# Designing a nanobody against a DUF4926 protein

The target is a DUF4926 domain-containing protein from a Chloroflexia bacterium.

Target sequence: MHEYDIVEVTSDHPELAPGLTSGTRGVIVDLPANSSVAAVEFALSGDIDVFLLDVGQLRPVNASNRQGFDISQD

Starting nanobody, numbered sequentially rather than by an antibody scheme: EVQLVESGGGLVQPGGSLRLSCAASGFTFGDFWMSWVRQAPGKGLEWVSYIRDDGSKSNYADSVKGRFTISRDNSKNTLYLQMNSLRAEDTASYYCARIPSVSSPKKVWGQGTLVTVSS

Predicted starting complex, target first:
Amino acid sequence: MHEYDIVEVTSDHPELAPGLTSGTRGVIVDLPANSSVAAVEFALSGDIDVFLLDVGQLRPVNASNRQGFDISQD
Amino acid sequence: EVQLVESGGGLVQPGGSLRLSCAASGFTFGDFWMSWVRQAPGKGLEWVSYIRDDGSKSNYADSVKGRFTISRDNSKNTLYLQMNSLRAEDTASYYCARIPSVSSPKKVWGQGTLVTVSS
């Protein structure tokens, strides 16, 4: 898992936002070395929000490149 | 009570500079990543910048890169935004915001400070 990877959350996070449900996709914008948290950017209901999430709550989707958004090719 | 209070806004000519401050209280400031967001009149919220809890890394929206600098002083519980080379399109209310996390999901932001860039 690397900065700017496309990821999806593996569980619902209603405490952060109602639309942040399992499978919601975002982009890692900061992944500190030796840290269990990542800053992930989501576009929810037309707003761009950043949340700190545990890396264990994230799953890579077509890893390593923000410009490769074709999710049908898992 | 948890508070963020922004200050330093005002009227400035294009090309000018302003420094915004954000005073935090009621929580352990050094444990939280912080951000600046802005809202231009009649528009939605736009994320401007964020900074890690220890200040070791920061990042900026493309629209402000090279002109704005975020910083923090954890000993004074204060977040800063240095704004240089201001343009009319920077006119907005600027809000200091704590970045939510699963362990601390409460959205905390202040009342904002108005920056007007006009000749």

All structures and outcomes here are predictions from a structural model, plausible but unverified by experiment.

## CDR3 and the target strand at V50–L52

Problem: The starting nanobody has no reliable pose, so its P100 has no assignable contacts. What does P100L do?

Solution: The substitution is predicted to be beneficial, and this design becomes the current lead. L100 rests against target F51 and forms a backbone-to-backbone hydrogen bond with target L52, which may anchor CDR3 along the strand.

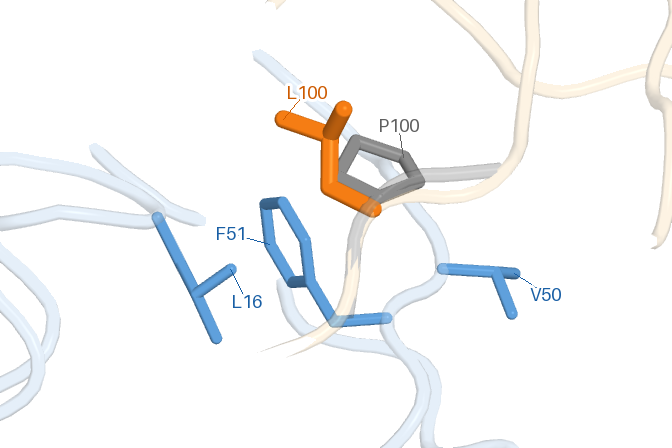
P100L near target L16, V50 and F51, with the old side chain gray, the new one orange and target residues blue. Throughout, dashed lines are the polar contacts of just the one model drawn; the description keeps to bonds found in a majority of the models.

Problem: Binder I99 lies against target V50, F51 and L52. How does I99Y fare?

Solution: Predicted affinity is far lower. No convincing pose emerges, perhaps because the ring is too bulky for this hydrophobic spot.

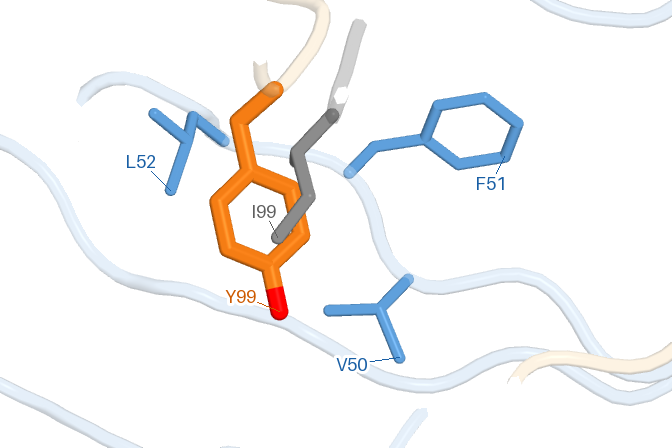
I99Y beside target V50, F51 and L52.

Problem: Binder S101 touches target L52. What follows from S101R?

Solution: The calculation disfavors it. Arginine still meets L52, but the binder's framework W47 loses its hydrogen bond to target E41, suggesting that the long side chain shifts the nanobody.

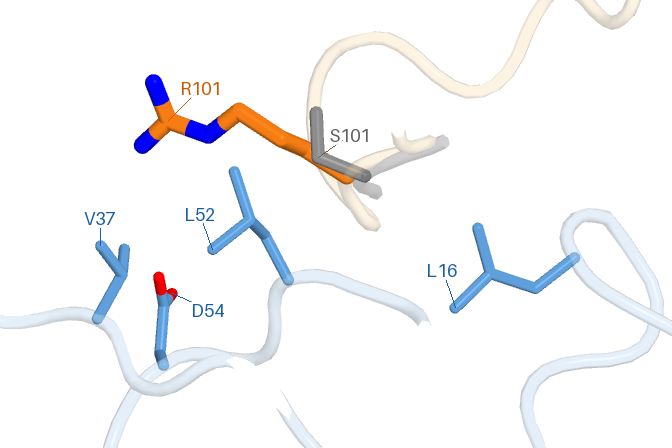
S101R with target L16, V37, L52 and D54.

## CDR2 at target D30, with CDR3 alongside

Problem: Binder R52 forms a salt bridge with target D30 and touches P32, while binder I99 meets target V50, F51 and L52. What do R52Y and I99V do together?

Solution: Predicted affinity is higher, and both enter the current lead. Y52 hydrogen-bonds to target D30 and packs against D30 and P32, while V99 retains only L52. Binder Y50 gains contact with target V50 but loses its hydrogen bond to the V29 backbone, and binder W33 and K57 stop packing against D30. Tyrosine plausibly suits an aspartate near a proline, though neither substitution can be credited alone.

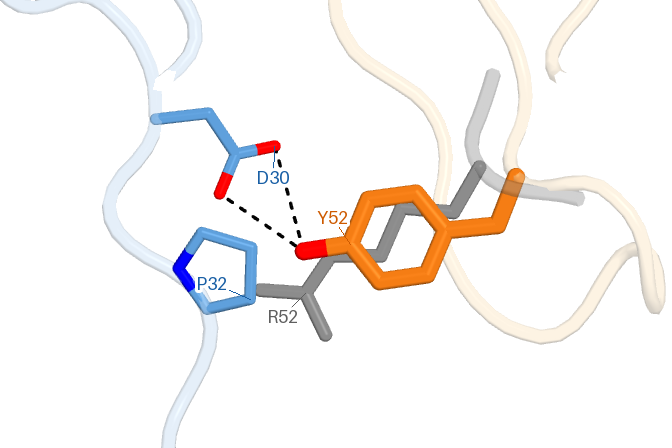
R52Y beside target D30 and P32.

Problem: Binder K57 makes salt bridges with target E3 and D30. What is the effect of K57H?

Solution: It is predicted to be neutral, and the current lead keeps lysine. H57 only grazes D30, so those salt bridges may contribute little overall.

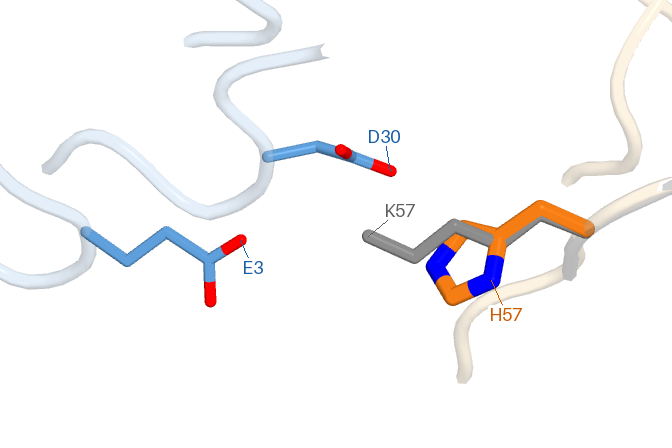
K57H with target E3 and D30.

## Along the CDR3 loop

Problem: Binder P105 sits against target E15. How does P105F fare?

Solution: The calculation strongly disfavors it and finds no dependable pose. Proline's rigidity may help shape the loop.

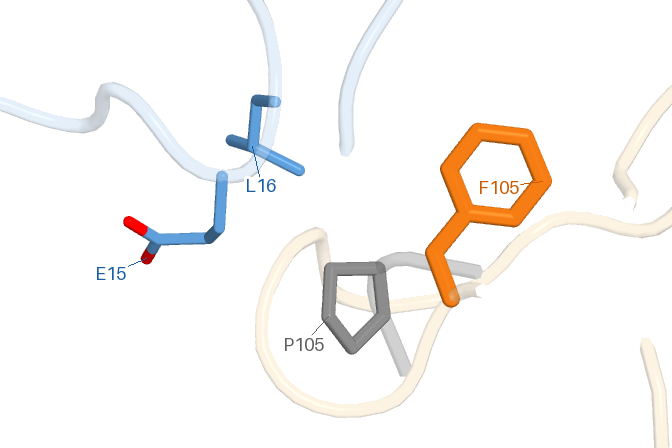
P105F overlaid on the earlier design's pose, near target E15 and L16.

Problem: Binder S101 contacts the hydrophobic target L52. What does S101I do?

Solution: It is predicted to be highly deleterious. The nanobody cannot be placed reliably, possibly because there is little room for anything larger than serine.

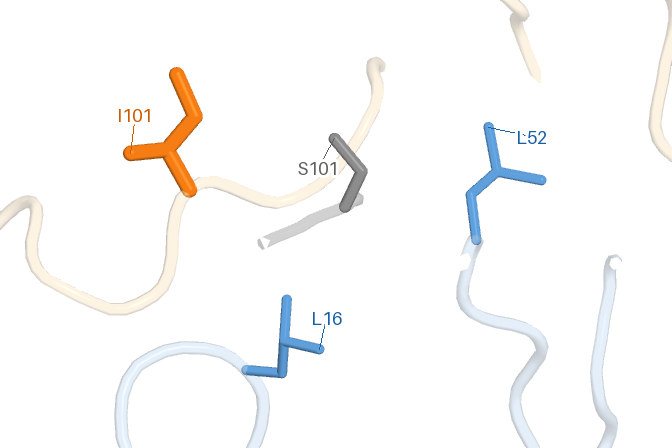
S101I overlaid on the earlier design's pose, near target L16 and L52.

Problem: Binder V99 also touches target L52. What happens with V99F?

Solution: Predicted affinity falls sharply. As with tyrosine, the pose becomes uncertain, suggesting that an aromatic ring does not fit here.

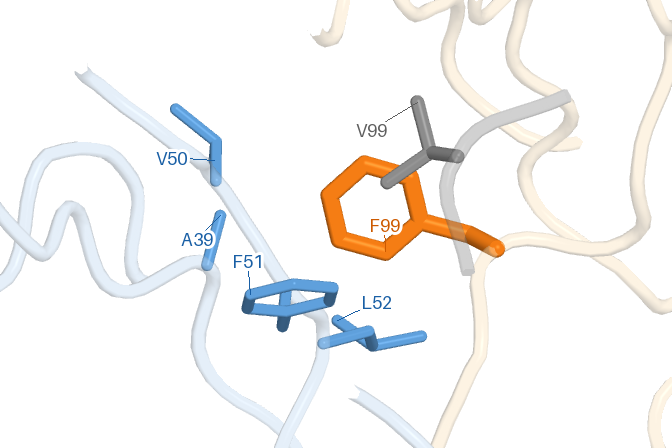
V99F among target A39, V50, F51 and L52.

Problem: Binder L100 contacts target F51 and pairs with the L52 backbone. What does the reversion L100P do?

Solution: Predicted affinity is about the same, and the current lead retains leucine. Proline keeps both contacts, and binder V102 gains a backbone hydrogen bond with target L52. Leucine's earlier advantage may depend on binder positions 52 and 99, which have since changed.

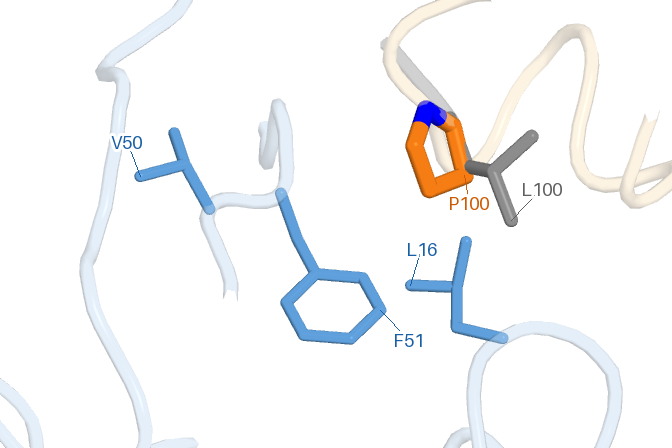
L100P near target L16, V50 and F51.

## Side chains across CDR2 and CDR3

Problem: Binder Y52 hydrogen-bonds to target D30 and lies against D30 and P32. How does Y52I fare?

Solution: This design is strongly disfavored by the calculation. It has no settled pose, perhaps because isoleucine supplies neither the hydroxyl nor the flat ring.

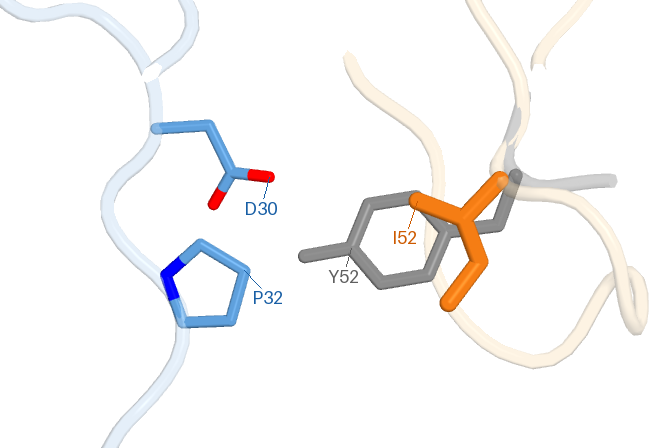
Y52I beside target D30 and P32.

Problem: Binder S101 still touches target L52. What does S101R do with Y52 and V99 now in the nanobody?

Solution: Predicted affinity is far lower. This time no reliable pose remains, again consistent with crowding.

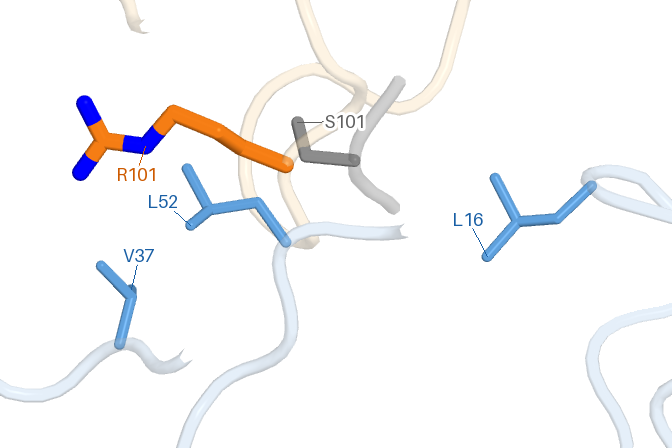
S101R with target L16, V37 and L52.

Problem: Binder Y52 engages target D30 and P32, and binder V102 touches target H13. What comes of combining Y52S and V102L?

Solution: The pair is predicted to be severely deleterious. The complex cannot be modelled with confidence. Losing tyrosine is a plausible cause, given Y52I, but V102L may contribute.

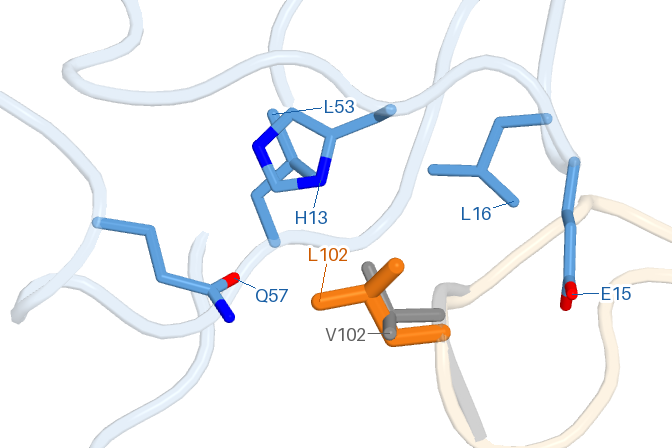
V102L among target H13, E15, L16, L53 and Q57.

Problem: Binder Y50 hydrogen-bonds to target D30 and contacts D30 and V50, while binder V102 meets target H13. How do Y50H and V102H fare together?

Solution: Predicted affinity is lower. H50 holds target D30 but loses V50, while H102 hydrogen-bonds to target H13, E15 and Q57. Binder W47 trades its bond to target E41 and its packing against I48 for contact with V29, and binder K65 gains a hydrogen bond to target Y4. The new polar contacts may not repay the lost packing, though the substitutions' effects cannot be separated.

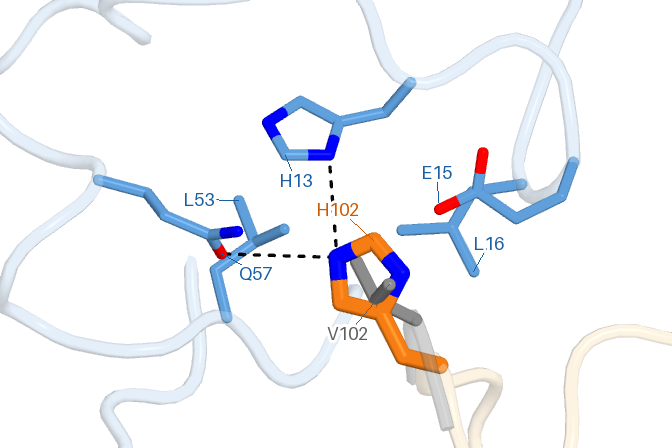
V102H among target H13, E15, L16, L53 and Q57.

Problem: Binder S101 rests on target L52. What is the effect of S101V?

Solution: The calculation heavily disfavors it. No clear pose is found, so even a small branched side chain may crowd or distort the loop.

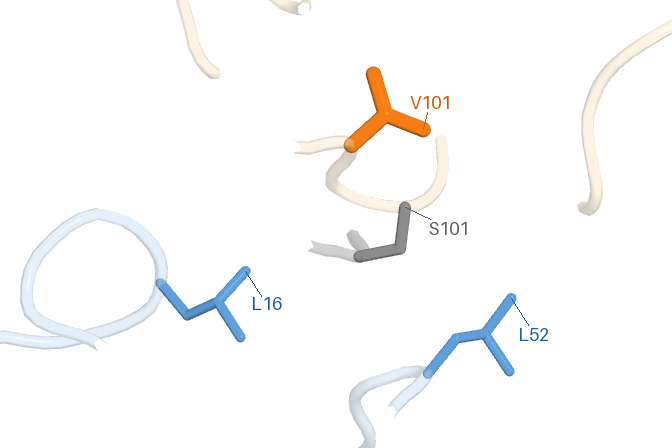
S101V overlaid on the earlier design's pose, near target L16 and L52.

Problem: Binder L100 lies against target F51 and bonds to the L52 backbone. What does L100Q do?

Solution: It is favored by the calculation and joins the current lead. Q100 keeps both contacts and adds a hydrogen bond to the backbone of target L16. Binder V102 gains a backbone bond with target L52 and contact with L53. Glutamine's methylenes probably preserve the packing while its amide reaches a partner that leucine cannot bond to.

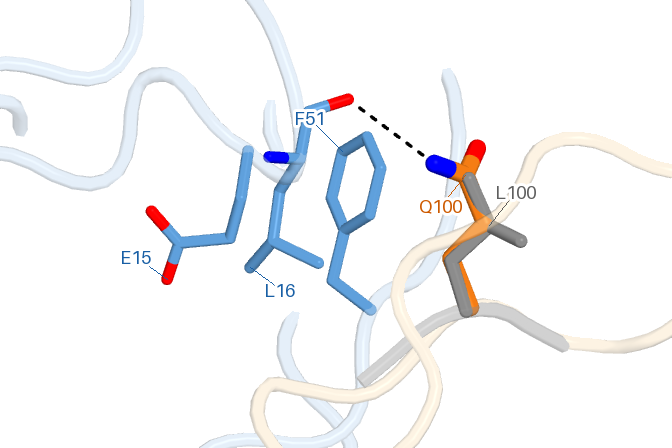
L100Q near target E15, L16 and F51.

Problem: Binder Y50 contacts target V29, D30 and V50 and hydrogen-bonds to D30, while binder K57 pairs with target E3 and D30. What follows from Y50N with K57N?

Solution: Predicted affinity drops steeply. The design has no trustworthy pose. Since K57H is neutral in the calculation, losing the Y50 ring is the likelier cause, though it is not tested alone.

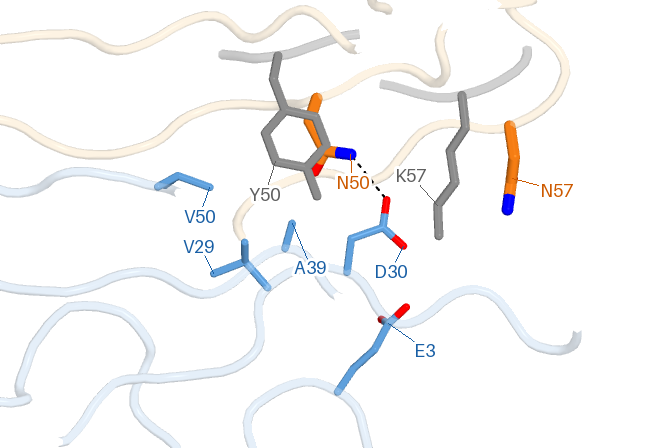
Y50N and K57N with target E3, V29, D30, A39 and V50.

Problem: Binder V102 bonds to the backbone of target L52 and touches L53, and binder P105 meets target E15. How do V102Q and P105L fare?

Solution: Together they are predicted to be strongly deleterious. Q102 keeps valine's contacts and adds a hydrogen bond to the backbone of target D54. However, L105 makes no lasting contact, and binder Q100 loses its bond to target L16. As with P105F, removing proline may unsettle the loop, although V102Q could share responsibility.

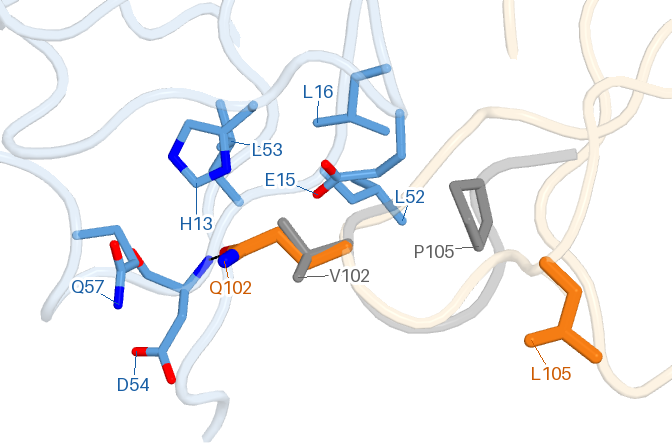
V102Q and P105L with target H13, E15, L16, L52, L53, D54 and Q57.

## The whole interface

The best design carries R52Y, I99V and P100Q, the last reached by way of leucine. Its predicted affinity is far higher than the starting nanobody's, and its interface is modelled with confidence.

Final sequence: EVQLVESGGGLVQPGGSLRLSCAASGFTFGDFWMSWVRQAPGKGLEWVSYIYDDGSKSNYADSVKGRFTISRDNSKNTLYLQMNSLRAEDTASYYCARVQSVSSPKKVWGQGTLVTVSS

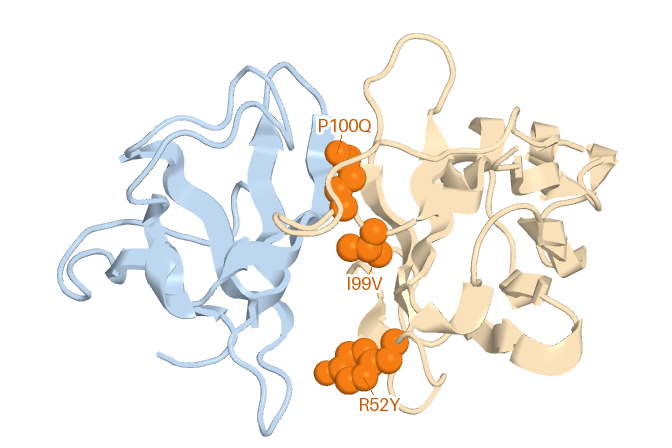
The final complex, with the target pale blue, the binder pale orange and side chains that differ from the start as orange spheres.

The predictions favor a CDR3 that pairs with the backbone of target L52 through binder positions 100 and 102. Glutamine does best at 100, where it touches target F51 and bonds to L16. Around it, the preferred binder has a compact aliphatic residue at 99, serine at 101 and proline at 105. Valine stays at 102, though its alternatives appear only in paired substitutions.

In CDR2, the predictions favor tyrosines at 50 and 52, which combine hydrogen bonds to target D30 with packing against V29, V50 and P32. Binder position 57 tolerates histidine as well as lysine. Elsewhere, binder W33 covers target P32 and L52, and framework L45 and W47 pair with the backbone of target I48, but none of these is varied.

The calculation argues against aromatic rings at binder position 99, larger residues at 101, and replacing P105 or either of those tyrosines. Extra hydrogen bonds are not favored in designs that give up existing packing.